Scientist: A phenylalanine on a helix, amid aliphatic side chains and glutamates, marks this site on a GNAT family acetyltransferase.

The target sequence is: MKYQISVAEIQDTETLVQFQLAMAQESEGTQLDYVTVREGVKNAIEDESKAIYLIARNEDNEAIGSLMLTTEWSDWNNTRYYWIQSVYVHPEFRRQGVFRELFEFARVIAENDNAGALRLYVDKENIVAQKVYQSLGMHDSHYLMYEL

The starting nanobody, numbered sequentially rather than by an antibody scheme, is: QVQLQESGGGLVQPGSSLRLSCAASGFSLRLHYMHWVRQAPGKGPEWVSIISQVGDETNYATSVKGRFSISRDNPSKTLYLQMNSLRPEDSAVYYCARDRYLRRDPDDPDGDYDYRGQGTQVTVSS

Structure prediction before any mutation:
């Protein structure tokens, strides 16, 4: 295995913060507030009920990607649905299977917790990402997302 | 903080059985591969066994295969090692250890542990 996946710990906080800052700038042109993101990441690492971060490292032990898992309760299935969020892969390591490895471990975590589904949301115009998700066996939902 | 606390060791005669327990706190036990490792006086650590996140894959060192059984109870955050047909050469301090990575080949368990407990002494003598 070329990449190793682990659950992020408190010592990974700064790395995850930098990934989120880079993702926001790259994807949306948004400069996130460093202090807010740092506290958000730290709080999530310290409380599994908020989130689980997965981090990918290459053979040189360099962090090259991450994702975050959150959950929601399904009263219909008496179990949780898992959500993949905050996906980032360092540009130099894209198209080399890093996200596929992160995704596969996210799927194992969800399956081990008897999850009702593994979900994500993606920009309607981001066709490249949508094709990646389809290649992993995901499909679009019948639902629209509305927000206030 | 991550904590692992072993218990259940003792002084027993050859052929006896013991069950070791490892209480985990400060992390989500269910997300991690876990190991038992032992260390006899004057020797380096010896890997004993590995178990997957939900217990569906296990493996053992050749020296204990068929005699030892690893198991886990994720709701109670507890790991176990059932040791049967104990021999004097099984005498050691036994540690539970958390695998650093979330994916392992159980047939080639790399001993890259990021945490272990303080251990429990097992002494087998006539």
């Amino acid at each position: 295995m070329k990449y190793q996946i682990s659950v992020a710990e408190i010592q990974d906080t700064e790395t995850l913060v930098q990934f989120q800052l880079a993702m926001a700038q790259e994807s949306e042109g948004t400069q996130l507030d460093y202090v807010t993101v740092r506290e958000g990441v730290k709080n999530a690492i310290e409380d599994e009920s908020k989130a689980i971060y997965l981090i990918a490292r290459n053979e040189d032990n360099e962090a090259i990607g991450s994702l975050m898992l959150t959950t929601e309760w399904s009263d219909w299935n008496n179990t949780r649905y898992y959500w993949i969020q905050s996906v980032y892969v360092h540009p130099e390591f894209r198209r080399q299977g890093v996200f596929r490895e992160l995704f596969e471990f996210a799927r194992v975590i969800a399956e081990n917790d008897n999850a009702g589904a593994l979900r994500l949301y993606v920009d309607k115009e981001n066709i490249v990402a949508q094709k990646v998700y389809q290649s992993l066996g995901m499909h679009d939902s019948h639902y629209l997302m509305y927000e206030l | 903080q991550v904590q692992l606390q072993e218990s259940g060791g003792g002084l027993v005669q050859p052929g006896s059985s013991l069950r070791l327990s490892c209480a985990a706190s400060g992390f989500s036990l269910r997300l991690h591969y876990m190991h038992w490792v032992r260390q006899a006086p004057g020797k380096g650590p010896e890997w004993v066994s590995i178990i997957s996140q939900v217990g569906d894959e296990t493996n053992y060192a050749t020296s204990v295969k068929g005699r030892f059984s690893i198991s886990r109870d994720n709701p109670s955050k507890t790991l176990y090692l059932q040791m049967n047909s104990l021999r004097p050469e099984d005498s050691a301090v036994y540690y539970c250890a958390r695998d650093r990575y979330l994916r392992r080949d159980p047939d080639d368990p790399d001993g890259d542990y990021d945490y272990r407990g303080q251990g429990t002494q097992v002494t087998v003598s006539s």

How do they meet?

Colleague: Every structure and effect on binding we discuss is predicted by computation, not measured. In the binder's CDR1, Ser28 and Arg30 meet target Glu48, while Leu31 and His32 rest on target Val7. In CDR3, Leu102 lies between a target strand and that phenylalanine, Phe105, and Arg98 and Arg103 pair with target Glu9 and Glu101. This is our first baseline.

Scientist: What does S28K+L102E do?

Colleague: The calculation strongly disfavors it. Binder Ser28 normally hydrogen bonds to target Glu48, and Leu102 pairs its backbone with target Ile5 while contacting Ile5, Ser6, Val7 and Phe105. The mutant has no reliable placement. A carboxylate probably suits that greasy patch poorly, but either mutation could be responsible.

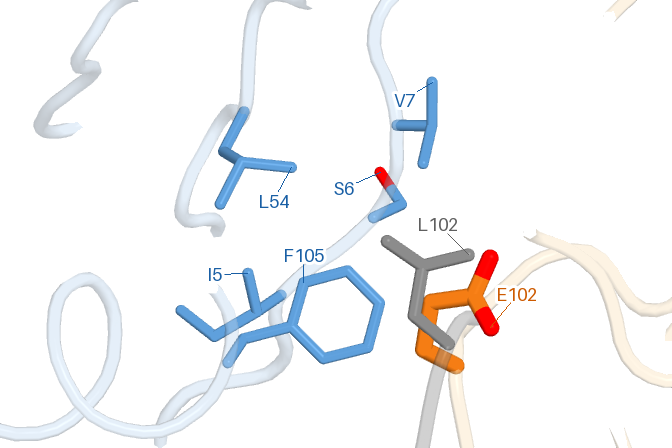
L102E near target Ile5, Val7 and Phe105, with the old side chain gray, the new orange and target residues blue. Here and below, any dashes link polar atoms that lie close in one sampled model; some don't hold up in repeat predictions, and the text doesn't count them.

Scientist: And H32Y+R103S?

Colleague: It is much less likely to bind, by the model, which finds no convincing arrangement. Tyrosine may crowd target Val7 where the histidine sits, and serine cannot replace the arginine's salt bridge to target Glu101 or its bulk against Phe105.

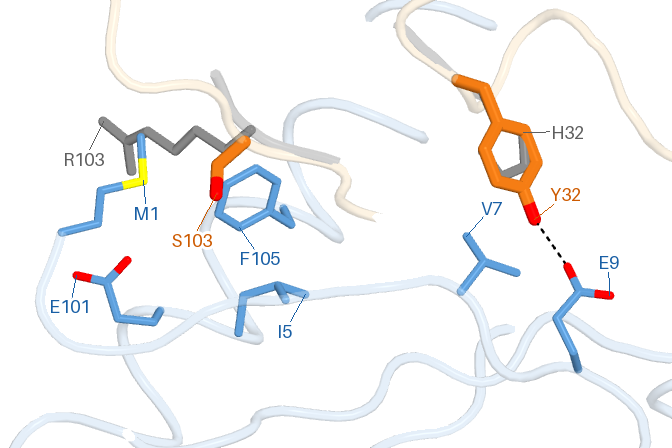
H32Y+R103S with target Val7, Glu9, Glu101 and Phe105.

Scientist: What about D99P, in CDR3?

Colleague: That is favored, and becomes the baseline. Neither residue holds a steady contact with the target, but binder Arg103 gains a hydrogen bond to the backbone of target Tyr3. Proline may stiffen the loop usefully, or losing a negative charge may help near an acidic surface.

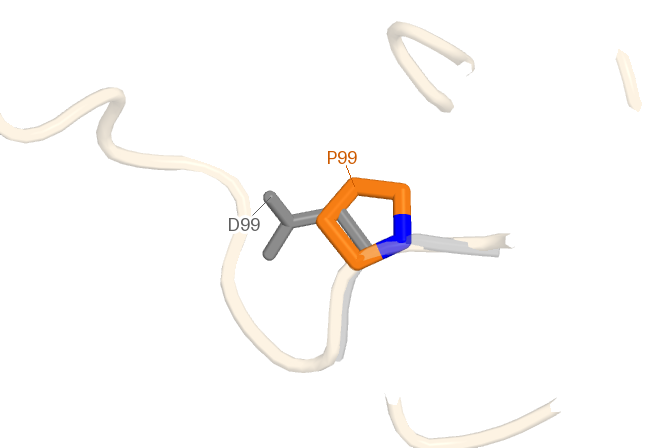
D99P, with no target residue near enough to draw.

Scientist: How does L31F fare?

Colleague: The calculation disfavors it. Both side chains at this CDR1 position nestle against target Val7, Ile52 and Ile109, so the contacts don't explain the difference. Perhaps a flat ring fits less snugly than leucine.

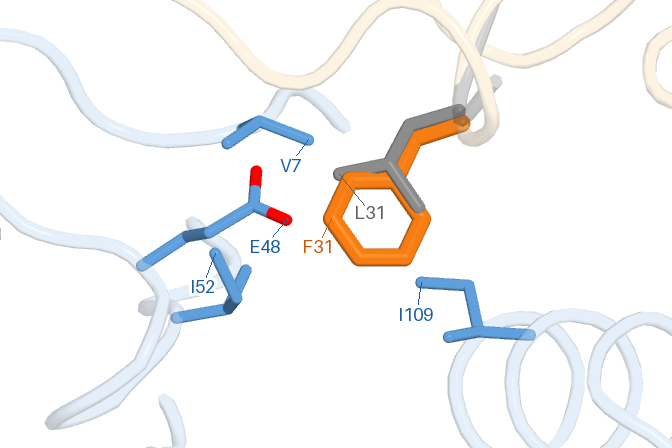
L31F beside target Val7, Ile52 and Ile109.

Scientist: And Y101Q+R103H?

Colleague: Binding becomes far less likely in the model. In the baseline, binder Tyr101 lies against target Gln4 and hydrogen bonds to Asn61, while binder Arg103 reaches target Tyr3, Glu101 and Phe105. The mutant cannot be placed with confidence, plausibly because CDR3 gives up both a phenol ring and a dependable positive charge.

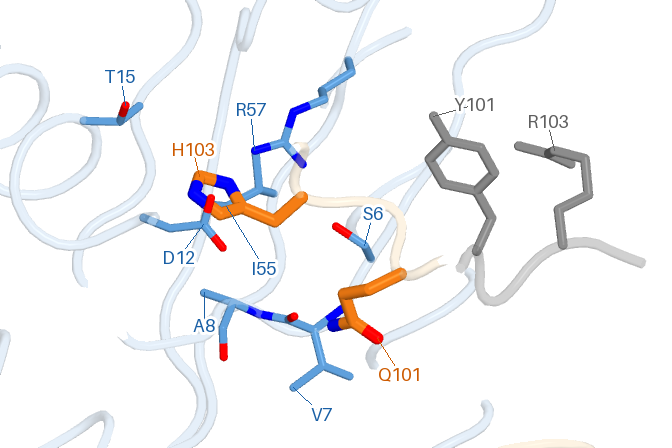
Y101Q+R103H laid onto the earlier design's pose, near target Ser6, Val7 and Arg57.

Scientist: What happens with R30E?

Colleague: It is heavily disfavored. The CDR1 arginine forms a salt bridge with target Glu48, and with glutamate there, no clear complex emerges. The likely reason is that attraction turns into repulsion.

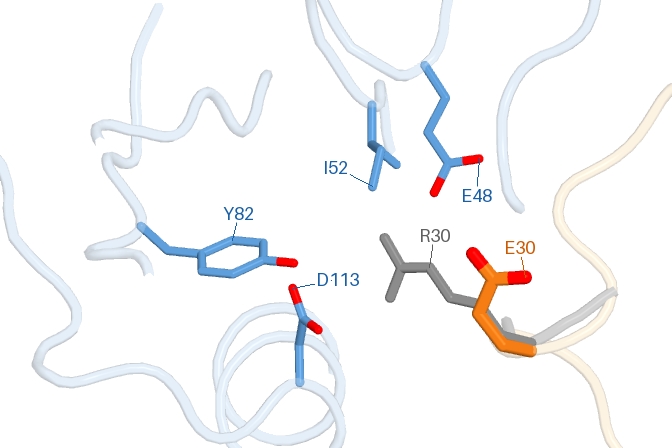
R30E laid onto the earlier design's pose, near target Glu48 and Asp113.

Scientist: And R30V+R98N?

Colleague: That design is also far less likely to bind, by the model. Neutral residues replace the arginines that pair with target Glu48 and Glu9, and the binder's position becomes uncertain. This suggests the charge pairs matter, without separating their contributions.

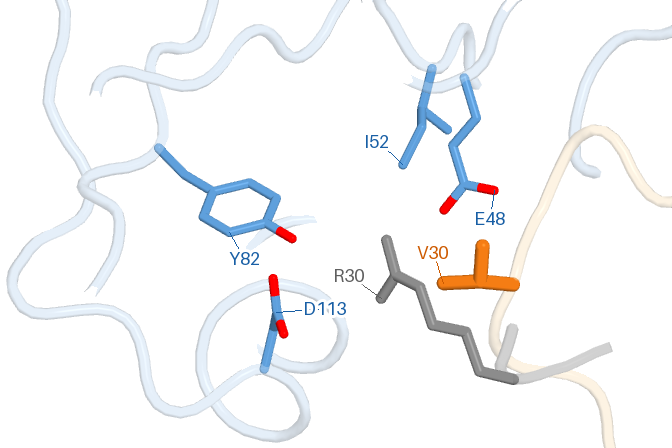
R30V laid onto the earlier design's pose, near target Glu48 and Ile52.

Scientist: What of L102V+R103N?

Colleague: It is disfavored. Valine keeps the backbone bond to target Ile5 and still touches Ile5 and Phe105, but no longer reaches Ser6 or Val7. Asparagine hydrogen bonds to the target backbone at Tyr3 and Ile5 and contacts Met1, Gln4 and Ile5, but gives up Glu101 and Phe105. Binder Tyr101 also picks up target Ile5. The new contacts apparently don't repay the lost packing and salt bridge.

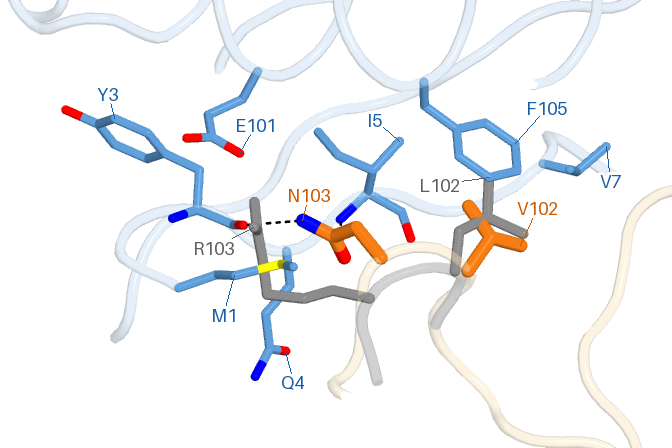
L102V+R103N with target Tyr3, Ile5, Glu101 and Phe105.

Scientist: How about Q53Y, in CDR2?

Colleague: The calculation disfavors it by a wide margin. Glutamine only grazes target Asn112, whereas tyrosine presses against Val108 and Asn112. Added contact doesn't account for the drop, though the ring may be awkward to accommodate beside that helix.

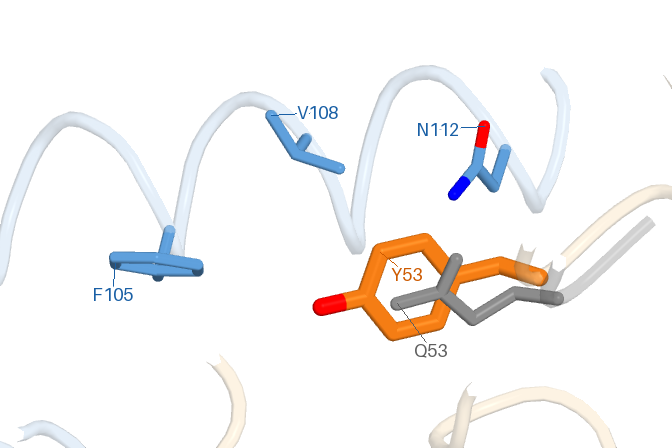
Q53Y beside target Phe105, Val108 and Asn112.

Scientist: And Y101V?

Colleague: By the model, it is less likely to bind. Valine still touches target Gln4 but has no hydroxyl to offer Asn61. The loop's contacts also shift: binder Arg103 lets go of target Tyr3, Glu101 and Phe105, and binder Arg104 takes over the latter two.

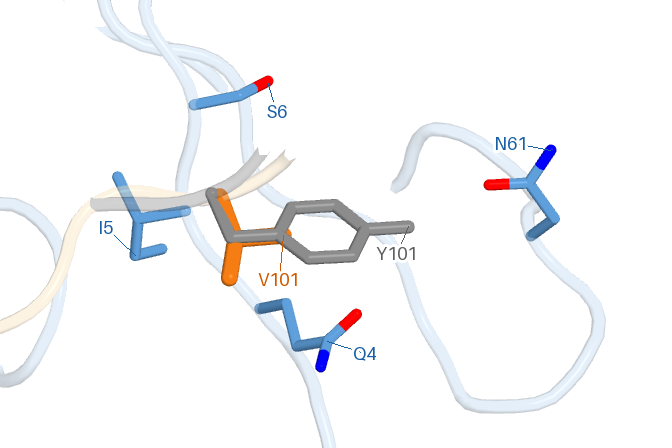
Y101V with target Gln4, Ile5, Ser6 and Asn61.

Scientist: What does L102I+R103Y do?

Colleague: It is strongly disfavored, with no trustworthy complex. Isoleucine stays hydrophobic, but branching next to the backbone may alter its fit along target Ile5 to Val7. Tyrosine cannot form the salt bridge to target Glu101. Either change could be the problem.

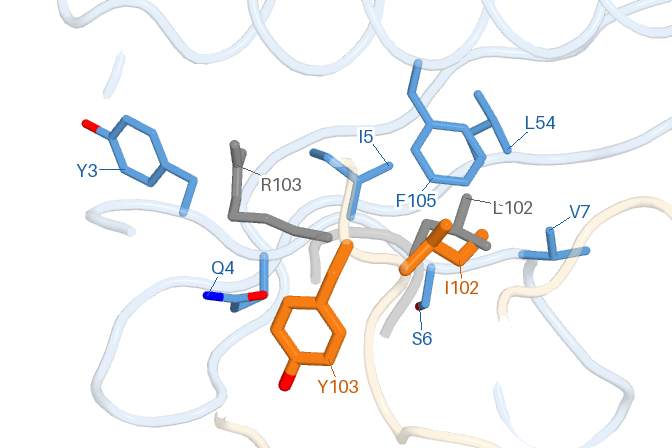
L102I+R103Y near target Ile5, Val7 and Phe105.

Scientist: And R104K+D105S?

Colleague: The calculation favors it, so both mutations join D99P in the baseline. Neither original CDR3 residue has a lasting target contact. Now binder Lys104 forms a salt bridge with target Glu101 and leans on Phe105, while binder Arg103 loses those interactions and its bond to target Tyr3. Lysine seems suited to this spot, with a hydrocarbon stem for the ring and a charged tip for the acid. Binder Ser105 makes no steady contact, but removing the aspartate's charge could contribute too.

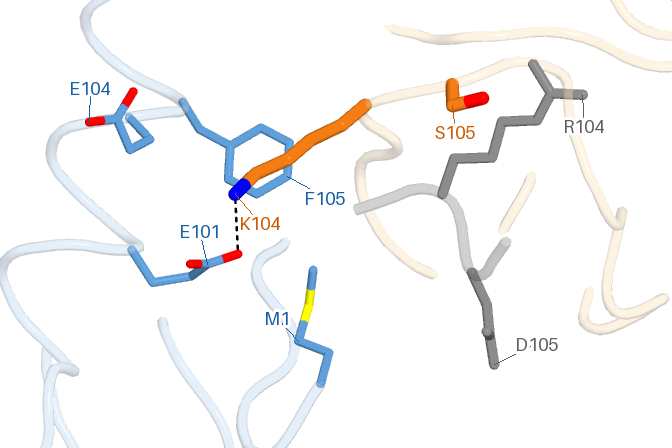
R104K+D105S near target Glu101 and Phe105, with the old binder laid onto the new pose.

Scientist: How does S28Y+Y101I compare?

Colleague: The model makes it much less likely to bind. Binder Tyr28 trades serine's hydrogen bond to target Glu48 for bonds to the backbone of Ile45 and Glu48, and rests against Glu48. Binder Ile101 keeps target Gln4 but loses Asn61. That loss echoes Y101V, although the bulkier CDR1 residue may also carry a cost.

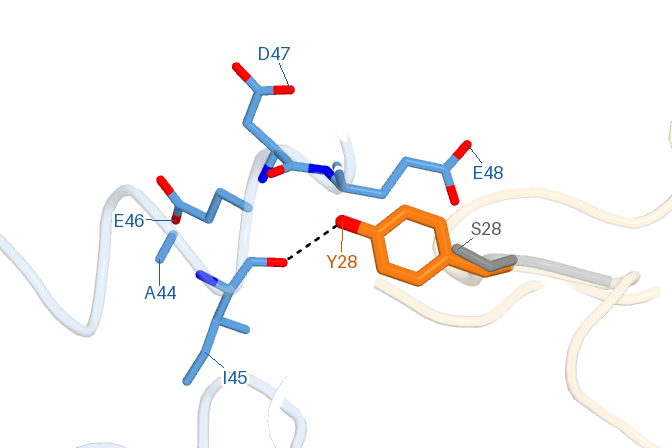
S28Y beside target Ile45, Asp47 and Glu48.

Scientist: And R30S+L102R?

Colleague: It is sharply disfavored, and no dependable binding mode appears. Serine removes the charge that pairs with target Glu48, while arginine brings a charge to where leucine meets target Ile5, Val7 and Phe105. Both are plausible liabilities.

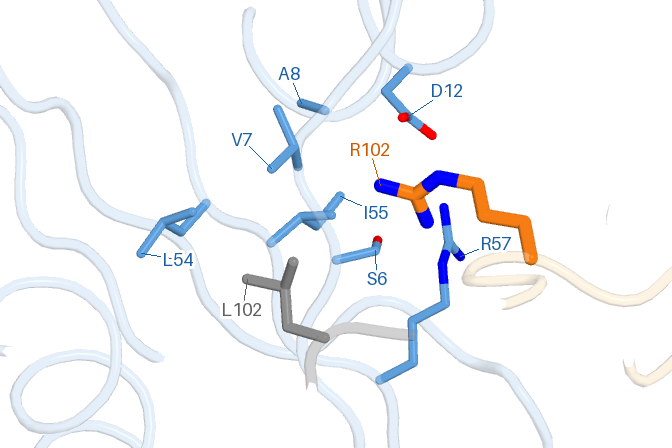
L102R laid onto the earlier design's pose, near target Val7, Leu54 and Arg57.

Scientist: What about V54S?

Colleague: Modelled binding is less likely. This CDR2 valine sits against target Asn112, which serine only brushes. Even beside a polar residue, nonpolar bulk seems more useful here than a small hydroxyl.

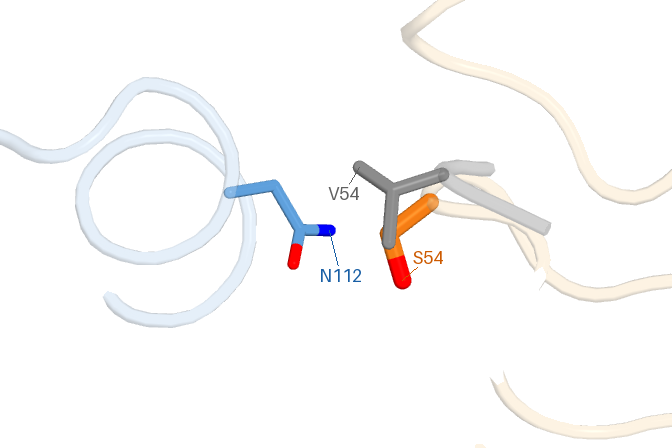
V54S beside target Asn112.

Scientist: What does Y101V do on the current baseline?

Colleague: Here the calculation strongly disfavors it. Again the contact with target Gln4 survives and the hydrogen bond to Asn61 disappears. A setback in both backgrounds suggests that tyrosine's reach and hydroxyl are valuable.

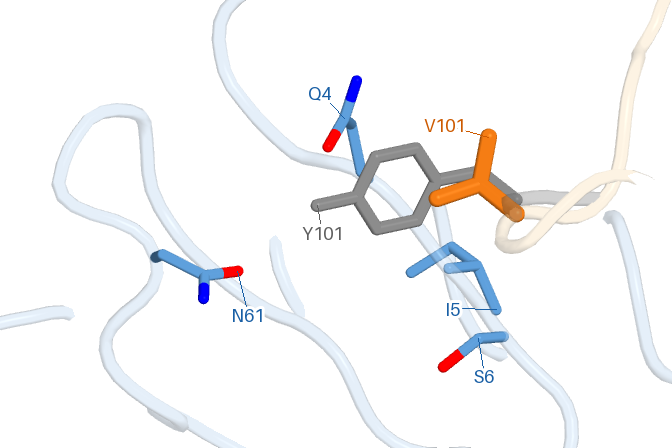
Y101V near target Gln4 and Asn61.

Scientist: And R98L?

Colleague: It is far less likely to bind, according to the model. Leucine cannot keep the salt bridge to target Glu9, and the binder has no well-defined position. As a lone mutation, it points to this CDR3 arginine as an anchor.

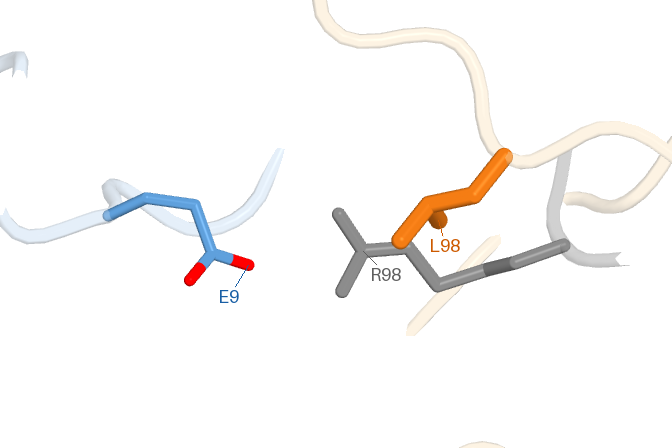
R98L beside target Glu9.

Scientist: How does R103H do alone?

Colleague: The calculation disfavors it. In this baseline the arginine only skims target Phe105, as does histidine, so direct contacts offer no explanation. Its positive charge may still help at a distance.

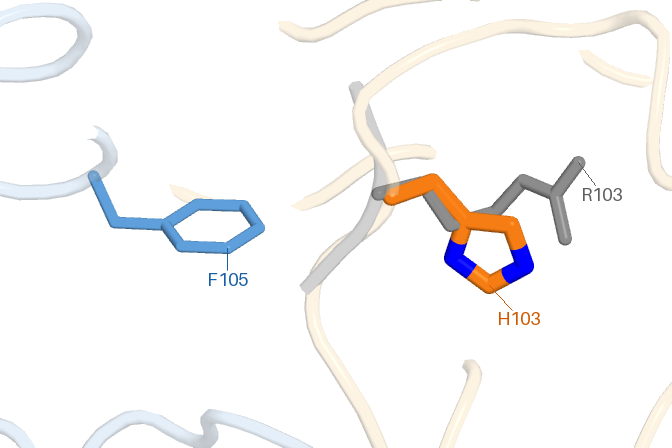
R103H beside target Phe105.

Scientist: Which design comes out best overall?

Colleague: D99P+R104K+D105S, which the calculation strongly favors over the start, with moderate confidence in its predicted interface.

Its sequence is: QVQLQESGGGLVQPGSSLRLSCAASGFSLRLHYMHWVRQAPGKGPEWVSIISQVGDETNYATSVKGRFSISRDNPSKTLYLQMNSLRPEDSAVYYCARPRYLRKSPDDPDGDYDYRGQGTQVTVSS

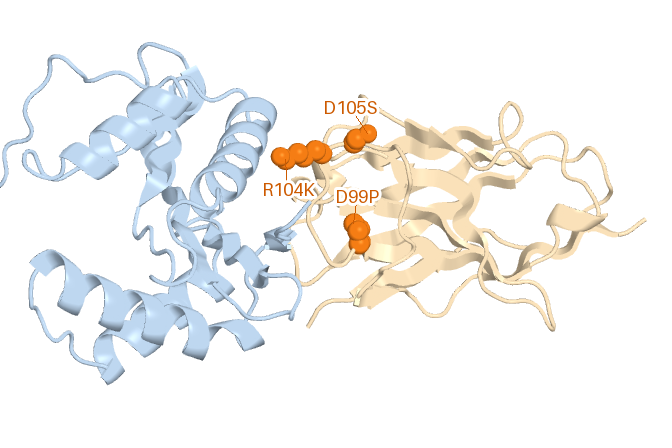
The final complex, with the target pale blue, the binder pale orange and the side chains of D99P+R104K+D105S as orange spheres.

Scientist: So what does this target want from a binder?

Colleague: The predictions favor a hydrophobic center flanked by positive charges. Binder Leu31 and Leu102 cover the patch around target Val7 and Phe105, with Leu102 also pairing along the strand backbone. Binder Arg30, Arg98 and Lys104 meet target Glu48, Glu9 and Glu101, respectively. Binder Tyr101 supplies a ring and hydroxyl for target Gln4 and Asn61, and binder Val54 supplies modest bulk against target Asn112. Within CDR3, proline at 99 and arginine at 103 are preferred despite little direct contact.

The predictions argue against removing or reversing those positive charges, shrinking binder Tyr101 or Val54, and putting large rings at binder positions 31 or 53. Every design replacing Leu102 is disfavored too, though each carries another mutation. Extra contacts alone are a poor guide here, and matching the site's charge and shape appears to count for more.